Interviewer: The target is a bacterial HicB family antitoxin from a type II toxin-antitoxin system.

Target sequence: MKYEKFLVVIEKGPKNFCAYSPDLPGVFTTGKTREETERNMLEALQLHVDGMKADGDKIPRPESSALTMMVEVPTKTEAKKRLEKDKVKPNSWPKLSSRALTSR

Starting minibinder sequence: DEKERIAKEFMKEVREKGNVKLKDGILYIYYKGKKYPIPVNPRGILVLEPEKAKAYKVKKGVKSIEEGLDILEDYLEFKRVREYFVEYLEAAQ

The two are predicted to dock like this:
Amino acid sequence: MKYEKFLVVIEKGPKNFCAYSPDLPGVFTTGKTREETERNMLEALQLHVDGMKADGDKIPRPESSALTMMVEVPTKTEAKKRLEKDKVKPNSWPKLSSRALTSR
Amino acid sequence: DEKERIAKEFMKEVREKGNVKLKDGILYIYYKGKKYPIPVNPRGILVLEPEKAKAYKVKKGVKSIEEGLDILEDYLEFKRVREYFVEYLEAAQ
């Protein structure tokens, strides 16, 4: 028995959920819950693969992967401060002294 | 968004003109001189691929054209679906 692993993405909408796969475009399912949508997507993927095999088509190679990342969400003030710091390049700034800052 | 406008315009014209046939769980929609086979069922399966759409036979398909169009319209509320749907409308040959 041979199996392929297809990445499935589930998106929440206003009324229900939708599933799709980057590895097999054009197949969509919905469901009232994430769990129902997962079951529907497995059925749809199996049906689609069965149809492709019956037609003699190549099964696309699953090449997608997924992960989640934690990204800090700063306040507006924090974001502006970070962006302003990134504009300044430390290659021509004079060294500060206790006695003088010159106008630029 | 432009794709949302296109999808809404499509649904409006199709409902107004009624150039739709339902056979074996597939909506055959005639829109701007082209024929679009769109498999639809209440279990939430939609296949937007012209070469494959006609080959699908949908068990427990919708009972009426209106039910099928309502389900299609619900799918089009998802951005990912709209993006693919617009490409499907453009590729239909």

Designer: All structures and changes in binding here come from prediction, not measurement.

Interviewer: What does F78I+V81N do in the first round?

Designer: Predicted binding is weaker, so the starting design remains the running best. The binder's loop residue Phe78 lies against target Gly13, Phe17 and Cys18, and its helical Val81 against target Phe28. Losing a ring and making a greasy contact polar could both hurt, but the mutant's placement is too uncertain to say.

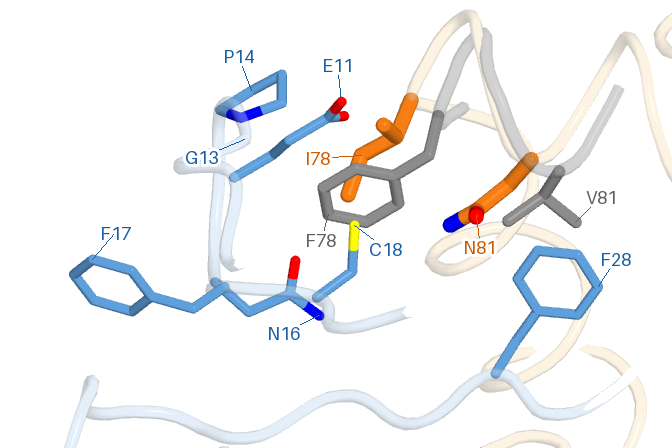
F78I+V81N near target Phe17, Cys18 and Phe28, with old side chains gray, new ones orange and target residues blue. These views use one predicted model apiece and draw its polar contacts as dashes; the text follows the consensus of the predictions, so the two can differ.

Interviewer: And Y75L, in the binder's second helix?

Designer: It is expected to enhance affinity and becomes the running best. Tyrosine covers target Phe28, Thr29 and Thr30, while leucine keeps only the threonines. A compact hydrophobic group may fit this strand better, even though binder Tyr56 loses its hydrogen bonding to target His48.

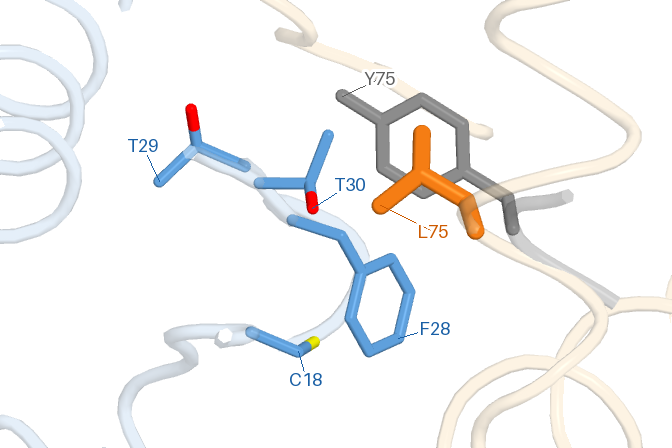
Y75L beside target Phe28, Thr29 and Thr30.

Interviewer: How about R43N+Y84F?

Designer: The pair is predicted to stabilize the complex and is kept. In a binder loop, Asn43 gives up arginine's salt bridge to target Glu43, but hydrogen-bonds to target Asn40 and pairs backbones with Thr30. In the third helix, Phe84 covers target Pro25, Gly26 and Phe28 as tyrosine did. Either mutation could be responsible.

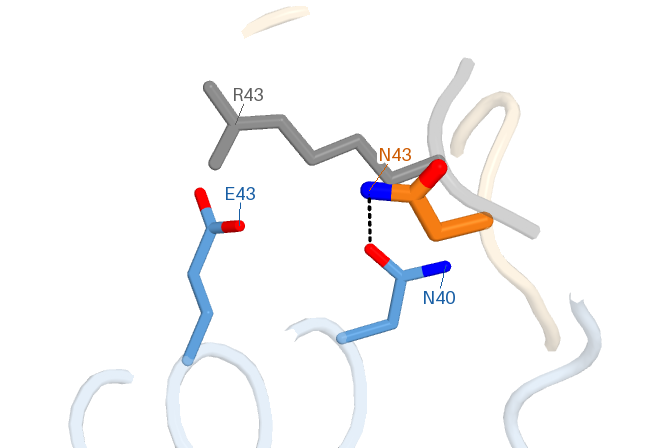
R43N with target Asn40 and Glu43.

Interviewer: What comes of I45F+R80V?

Designer: Predicted binding is essentially unchanged, and the running best stays. Binder strand position 45 only grazes target Phe28 with either side chain. In the third helix, Val80 trades arginine's hydrogen bond to target Tyr20 for purely nonpolar contact with Tyr20 and Phe28, so that bond may be dispensable.

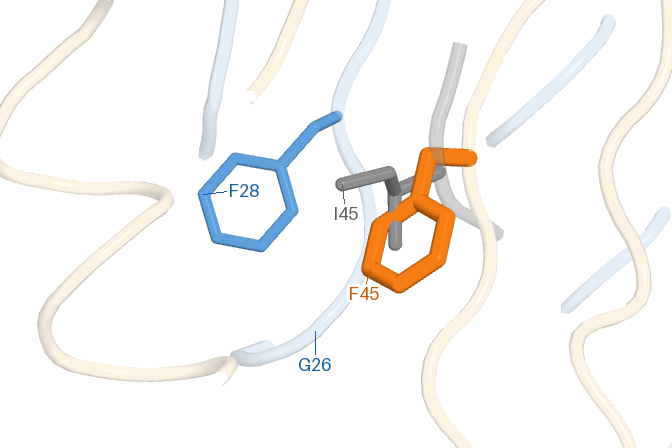
I45F near target Gly26 and Phe28.

Interviewer: And Y56I+F84M?

Designer: Predicted binding is much weaker, so both are dropped. The binder's loop residue 56 still touches target His48 and adds Leu47, while Met84 keeps phenylalanine's partners. The contacts alone don't explain the loss, though flat rings may fill these sites better.

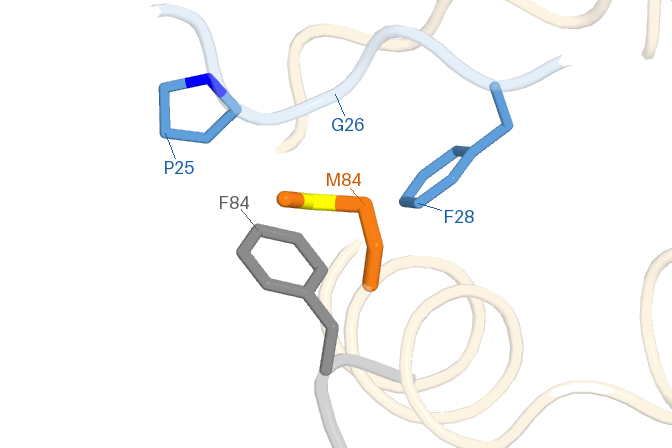
F84M against target Pro25, Gly26 and Phe28.

Interviewer: What about E49R, in a binder loop?

Designer: It is expected to reduce affinity and is set aside. Glutamate has no lasting target contact, whereas arginine rests against target His48 and Met52 and forms salt bridges with Asp55 and Asp57. That looks complementary, so the contacts leave the result unexplained.

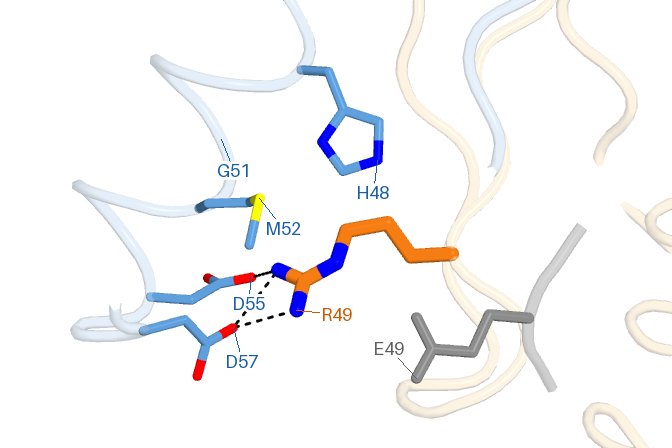
E49R among target His48, Met52, Asp55 and Asp57.

Interviewer: Where does L46I+F84L lead?

Designer: To weaker predicted binding, leaving the running best in place. On the binder's strand, Leu46 skims target Gly26 and Val27, while Ile46 meets Ala44, Leu47 and His48 on the target helix. Leu84 retains target Phe28 but loses Pro25 and Gly26, perhaps because it covers less surface than a ring.

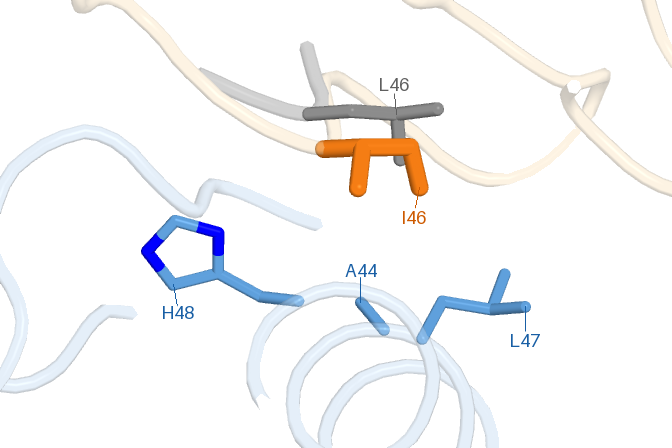
L46I with target Ala44, Leu47 and His48.

Interviewer: And L48F alone?

Designer: It is predicted to destabilize the complex and is not kept. This binder loop position retains its backbone hydrogen bond to target Gly26 and its contact with Phe28, but binder Asp74 loses a salt bridge to target Lys15. The extra bulk may shift the fit.

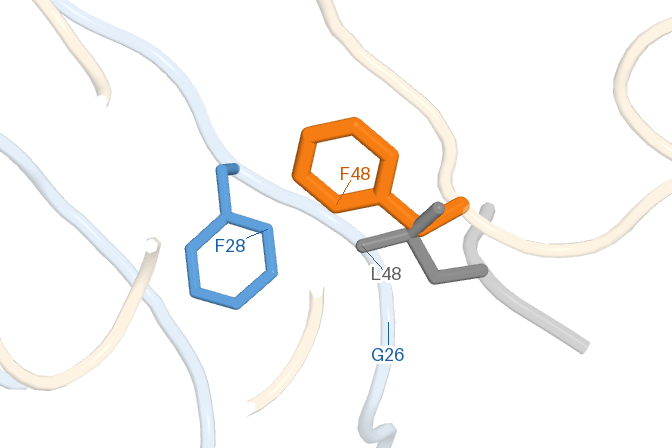
L48F next to target Gly26 and Phe28.

Interviewer: How does F78H+V81D fare?

Designer: It is expected to reduce affinity sharply and is discarded. Binder Phe78 spans target Glu11, Gly13, Phe17 and Cys18, and Val81 touches target Phe28. The mutant has no reliable placement, but a more polar ring and a charge beside phenylalanine plausibly suit these sites poorly.

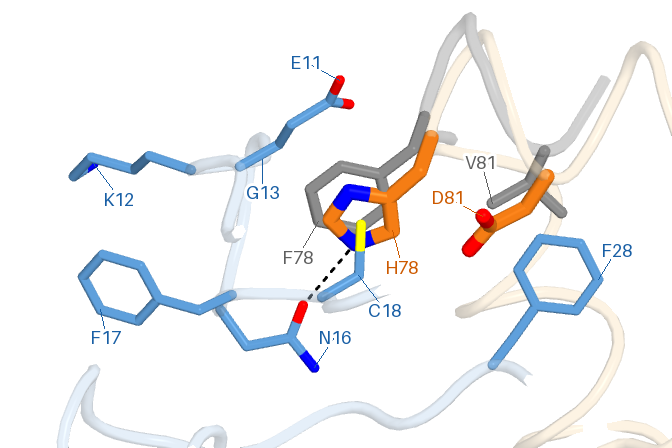
F78H+V81D near target Glu11, Phe17, Cys18 and Phe28.

Interviewer: What about N41Q+N43R+A53K, all in binder loops?

Designer: Predicted binding is stronger, making this the running best. Arg43 restores the salt bridge to target Glu43 and stays against Asn40, though its backbone pairing with Thr30 goes. Gln41 now brushes target Leu47, and position 53 stays out of contact. Both directions at 43 have accompanied gains, so neither earns sole credit.

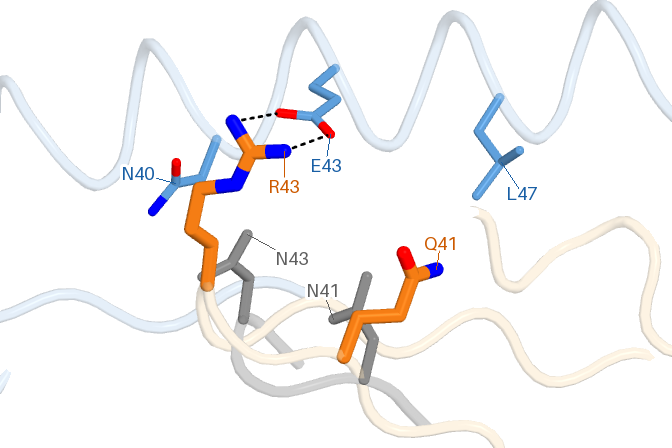
N43R and N41Q with target Asn40, Glu43 and Leu47.

Interviewer: And E49F+K52A?

Designer: The pair is predicted to destabilize the complex, so it is dropped. Binder Phe49 touches target His48 but cannot form the hydrogen bond glutamate now makes. In the same loop, Ala52 loses lysine's salt bridges to target Asp55 and Asp57. Binder Lys54 reaches Asp57 instead, apparently without making up the difference.

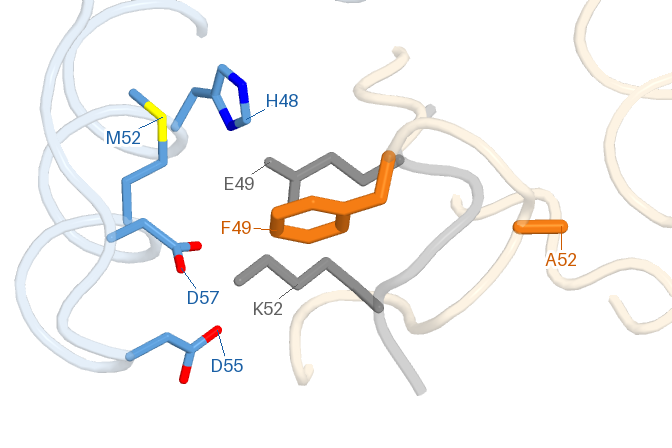
E49F+K52A near target His48, Asp55 and Asp57.

Interviewer: What does K21E+R80P do?

Designer: It is expected to enhance affinity, and both mutations carry forward. Pro80 loses the hydrogen bond to target Tyr20 but nestles against Tyr20 and Glu11. Near the start of a helix, proline's rigidity may help. Position 21, on the binder's first strand, contacts the target in neither form, yet could contribute indirectly.

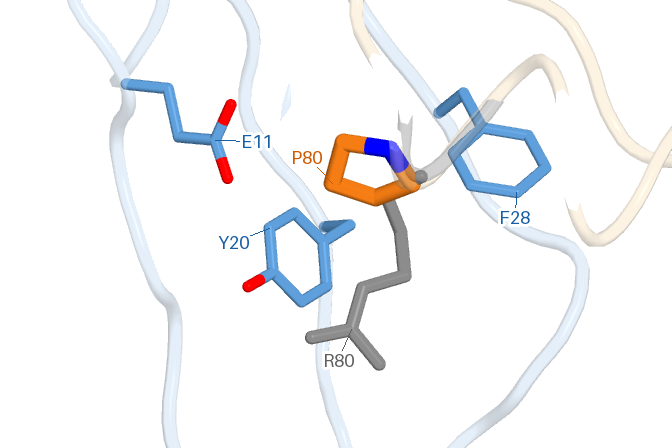
R80P beside target Glu11, Tyr20 and Phe28.

Interviewer: How about F78V+F84Y?

Designer: This is predicted to destabilize the complex severely and is rejected. Binder Val78 keeps target Glu11 and Cys18 but loses Gly13, Asn16 and Phe17. Tyr84 retains phenylalanine's partners, so the shrunken contact at 78 is the likelier cause, though it isn't isolated.

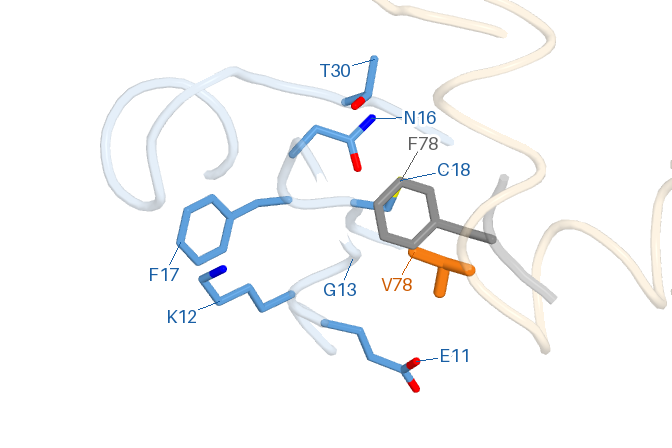
F78V with target Glu11, Gly13, Asn16, Phe17 and Cys18.

Interviewer: And G18R?

Designer: Predicted binding is about the same, and the running best stands. Neither residue at this binder loop position holds a target contact. Binder Glu49 regains a hydrogen bond to target His48, with no evident benefit.

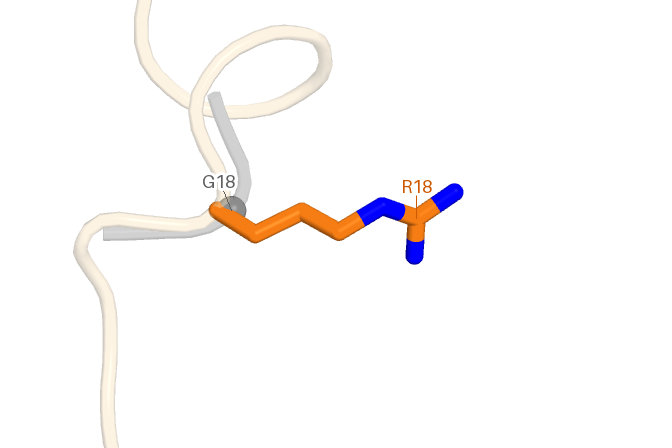
G18R, with no target residue close enough to be drawn.

Interviewer: What happens with E49A+K57R+P80E?

Designer: Predicted binding is far weaker, so none is kept. Binder Ala49 retains little of glutamate's contact with target His48, and loop residue Arg57 gains only a glancing touch of target Leu47. Glu80 keeps target Tyr20 but loses Glu11, possibly through repulsion between like charges.

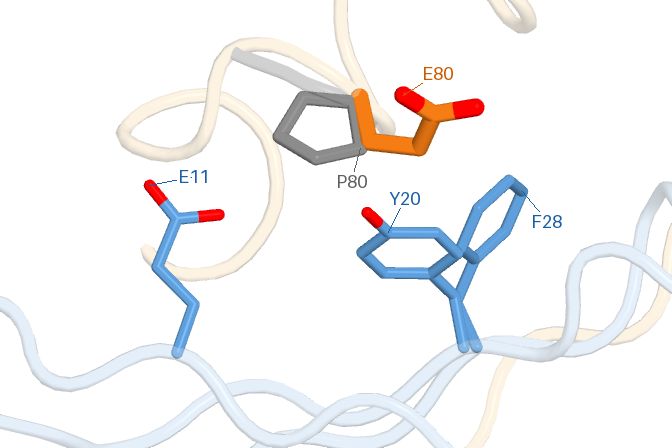
P80E near target Glu11, Tyr20 and Phe28.

Interviewer: And E49K+D74L+L75A?

Designer: They are expected to reduce affinity and are left behind. Binder Lys49 swaps target His48 for a salt bridge to Asp55, which binder Lys52 loses. In the second helix, Leu74 presses more closely on target Asn16. Ala75 only grazes target Thr30, where leucine covers Phe28, Thr29 and Thr30, and that lost packing may outweigh the gains.

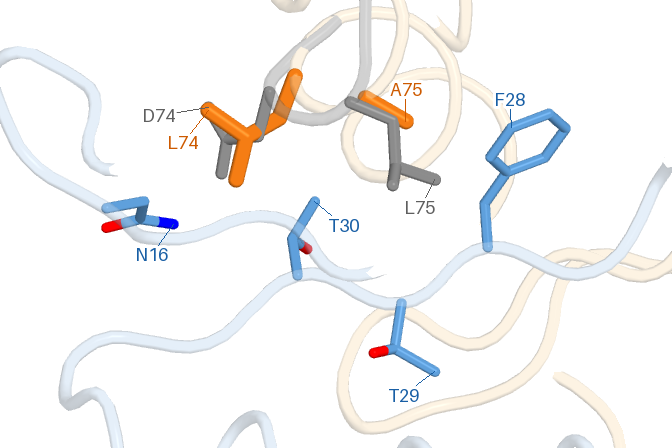
L75A and D74L with target Asn16, Phe28, Thr29 and Thr30.

Interviewer: What about L48I+P80V?

Designer: Weaker binding is predicted, so the running best holds. Binder Ile48 preserves the backbone bond to target Gly26, while Val80 keeps target Tyr20 but loses Glu11. Either that loss or isoleucine's branching close to the backbone could matter.

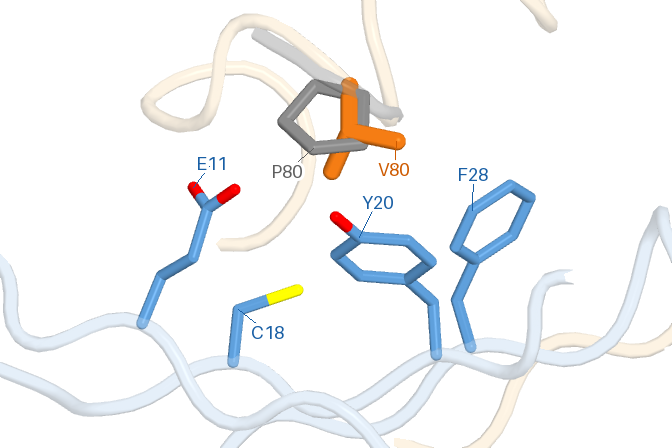
P80V beside target Glu11 and Tyr20.

Interviewer: And K23E+E49R?

Designer: The pair is predicted to stabilize the complex and becomes the running best. Binder Arg49 leaves target His48 and takes over the Asp55 salt bridge from Lys52. Binder Tyr56 gains contact with target Leu47 and a hydrogen bond to His48's backbone. Position 23, on the first strand, stays off the interface. Since E49R alone weakened predicted binding earlier, the gain may depend on Glu23 or the intervening mutations.

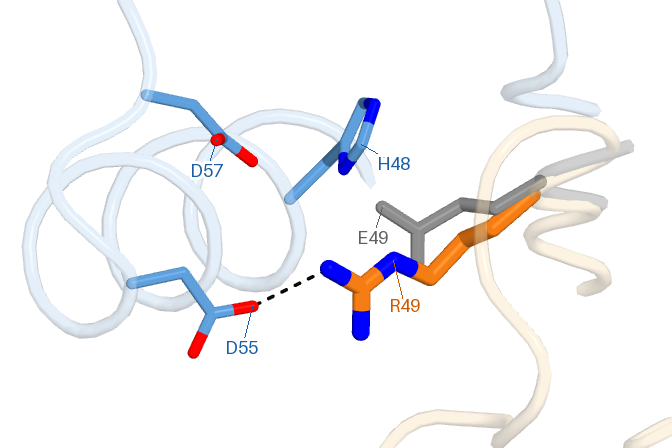
E49R with target His48, Asp55 and Asp57.

Interviewer: Which design is best overall?

Designer: That one, carrying K21E+K23E+N41Q+E49R+A53K+Y75L+R80P+Y84F. Its predicted binding is much stronger than the starting design's, and its interface is modelled with confidence.

Final sequence: DEKERIAKEFMKEVREKGNVELEDGILYIYYKGKKYPIPVQPRGILVLRPEKKKAYKVKKGVKSIEEGLDILEDLLEFKPVREFFVEYLEAAQ

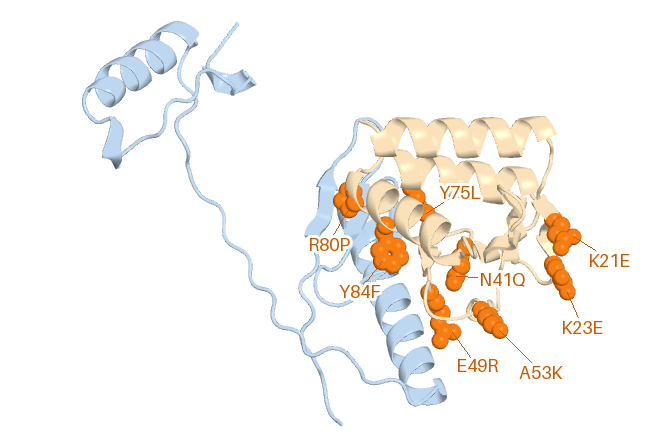
The whole final complex, with the target pale blue, the binder pale orange and side chains that differ from the start as orange spheres.

Interviewer: So what does this target want from a binder?

Designer: The predictions favor backbone pairing, with binder Gly44, Leu46 and Leu48 bonded to target Thr30, Phe28 and Gly26. Around it they favor aromatic rings at binder 78, over target Phe17 and Cys18; at 84, over Pro25, Gly26 and Phe28; and at 56, against Leu47 and His48. Compact nonpolar residues suit the rest: binder Leu75 on target Thr29 and Thr30, Pro80 on Glu11 and Tyr20, and Val81 on Phe28.

Positive side chains meet the target's acids, with binder Arg43 at Glu43, Lys52 at Asp57 and, depending on context, Arg49 at Asp55. The predictions argue against enlarging Leu48 and, less certainly because those mutations came in groups, against replacing the rings with non-aromatic residues, shrinking Leu75, or putting an acid at 80 or a polar group at 81. Extra salt bridges alone do not guarantee stronger predicted binding.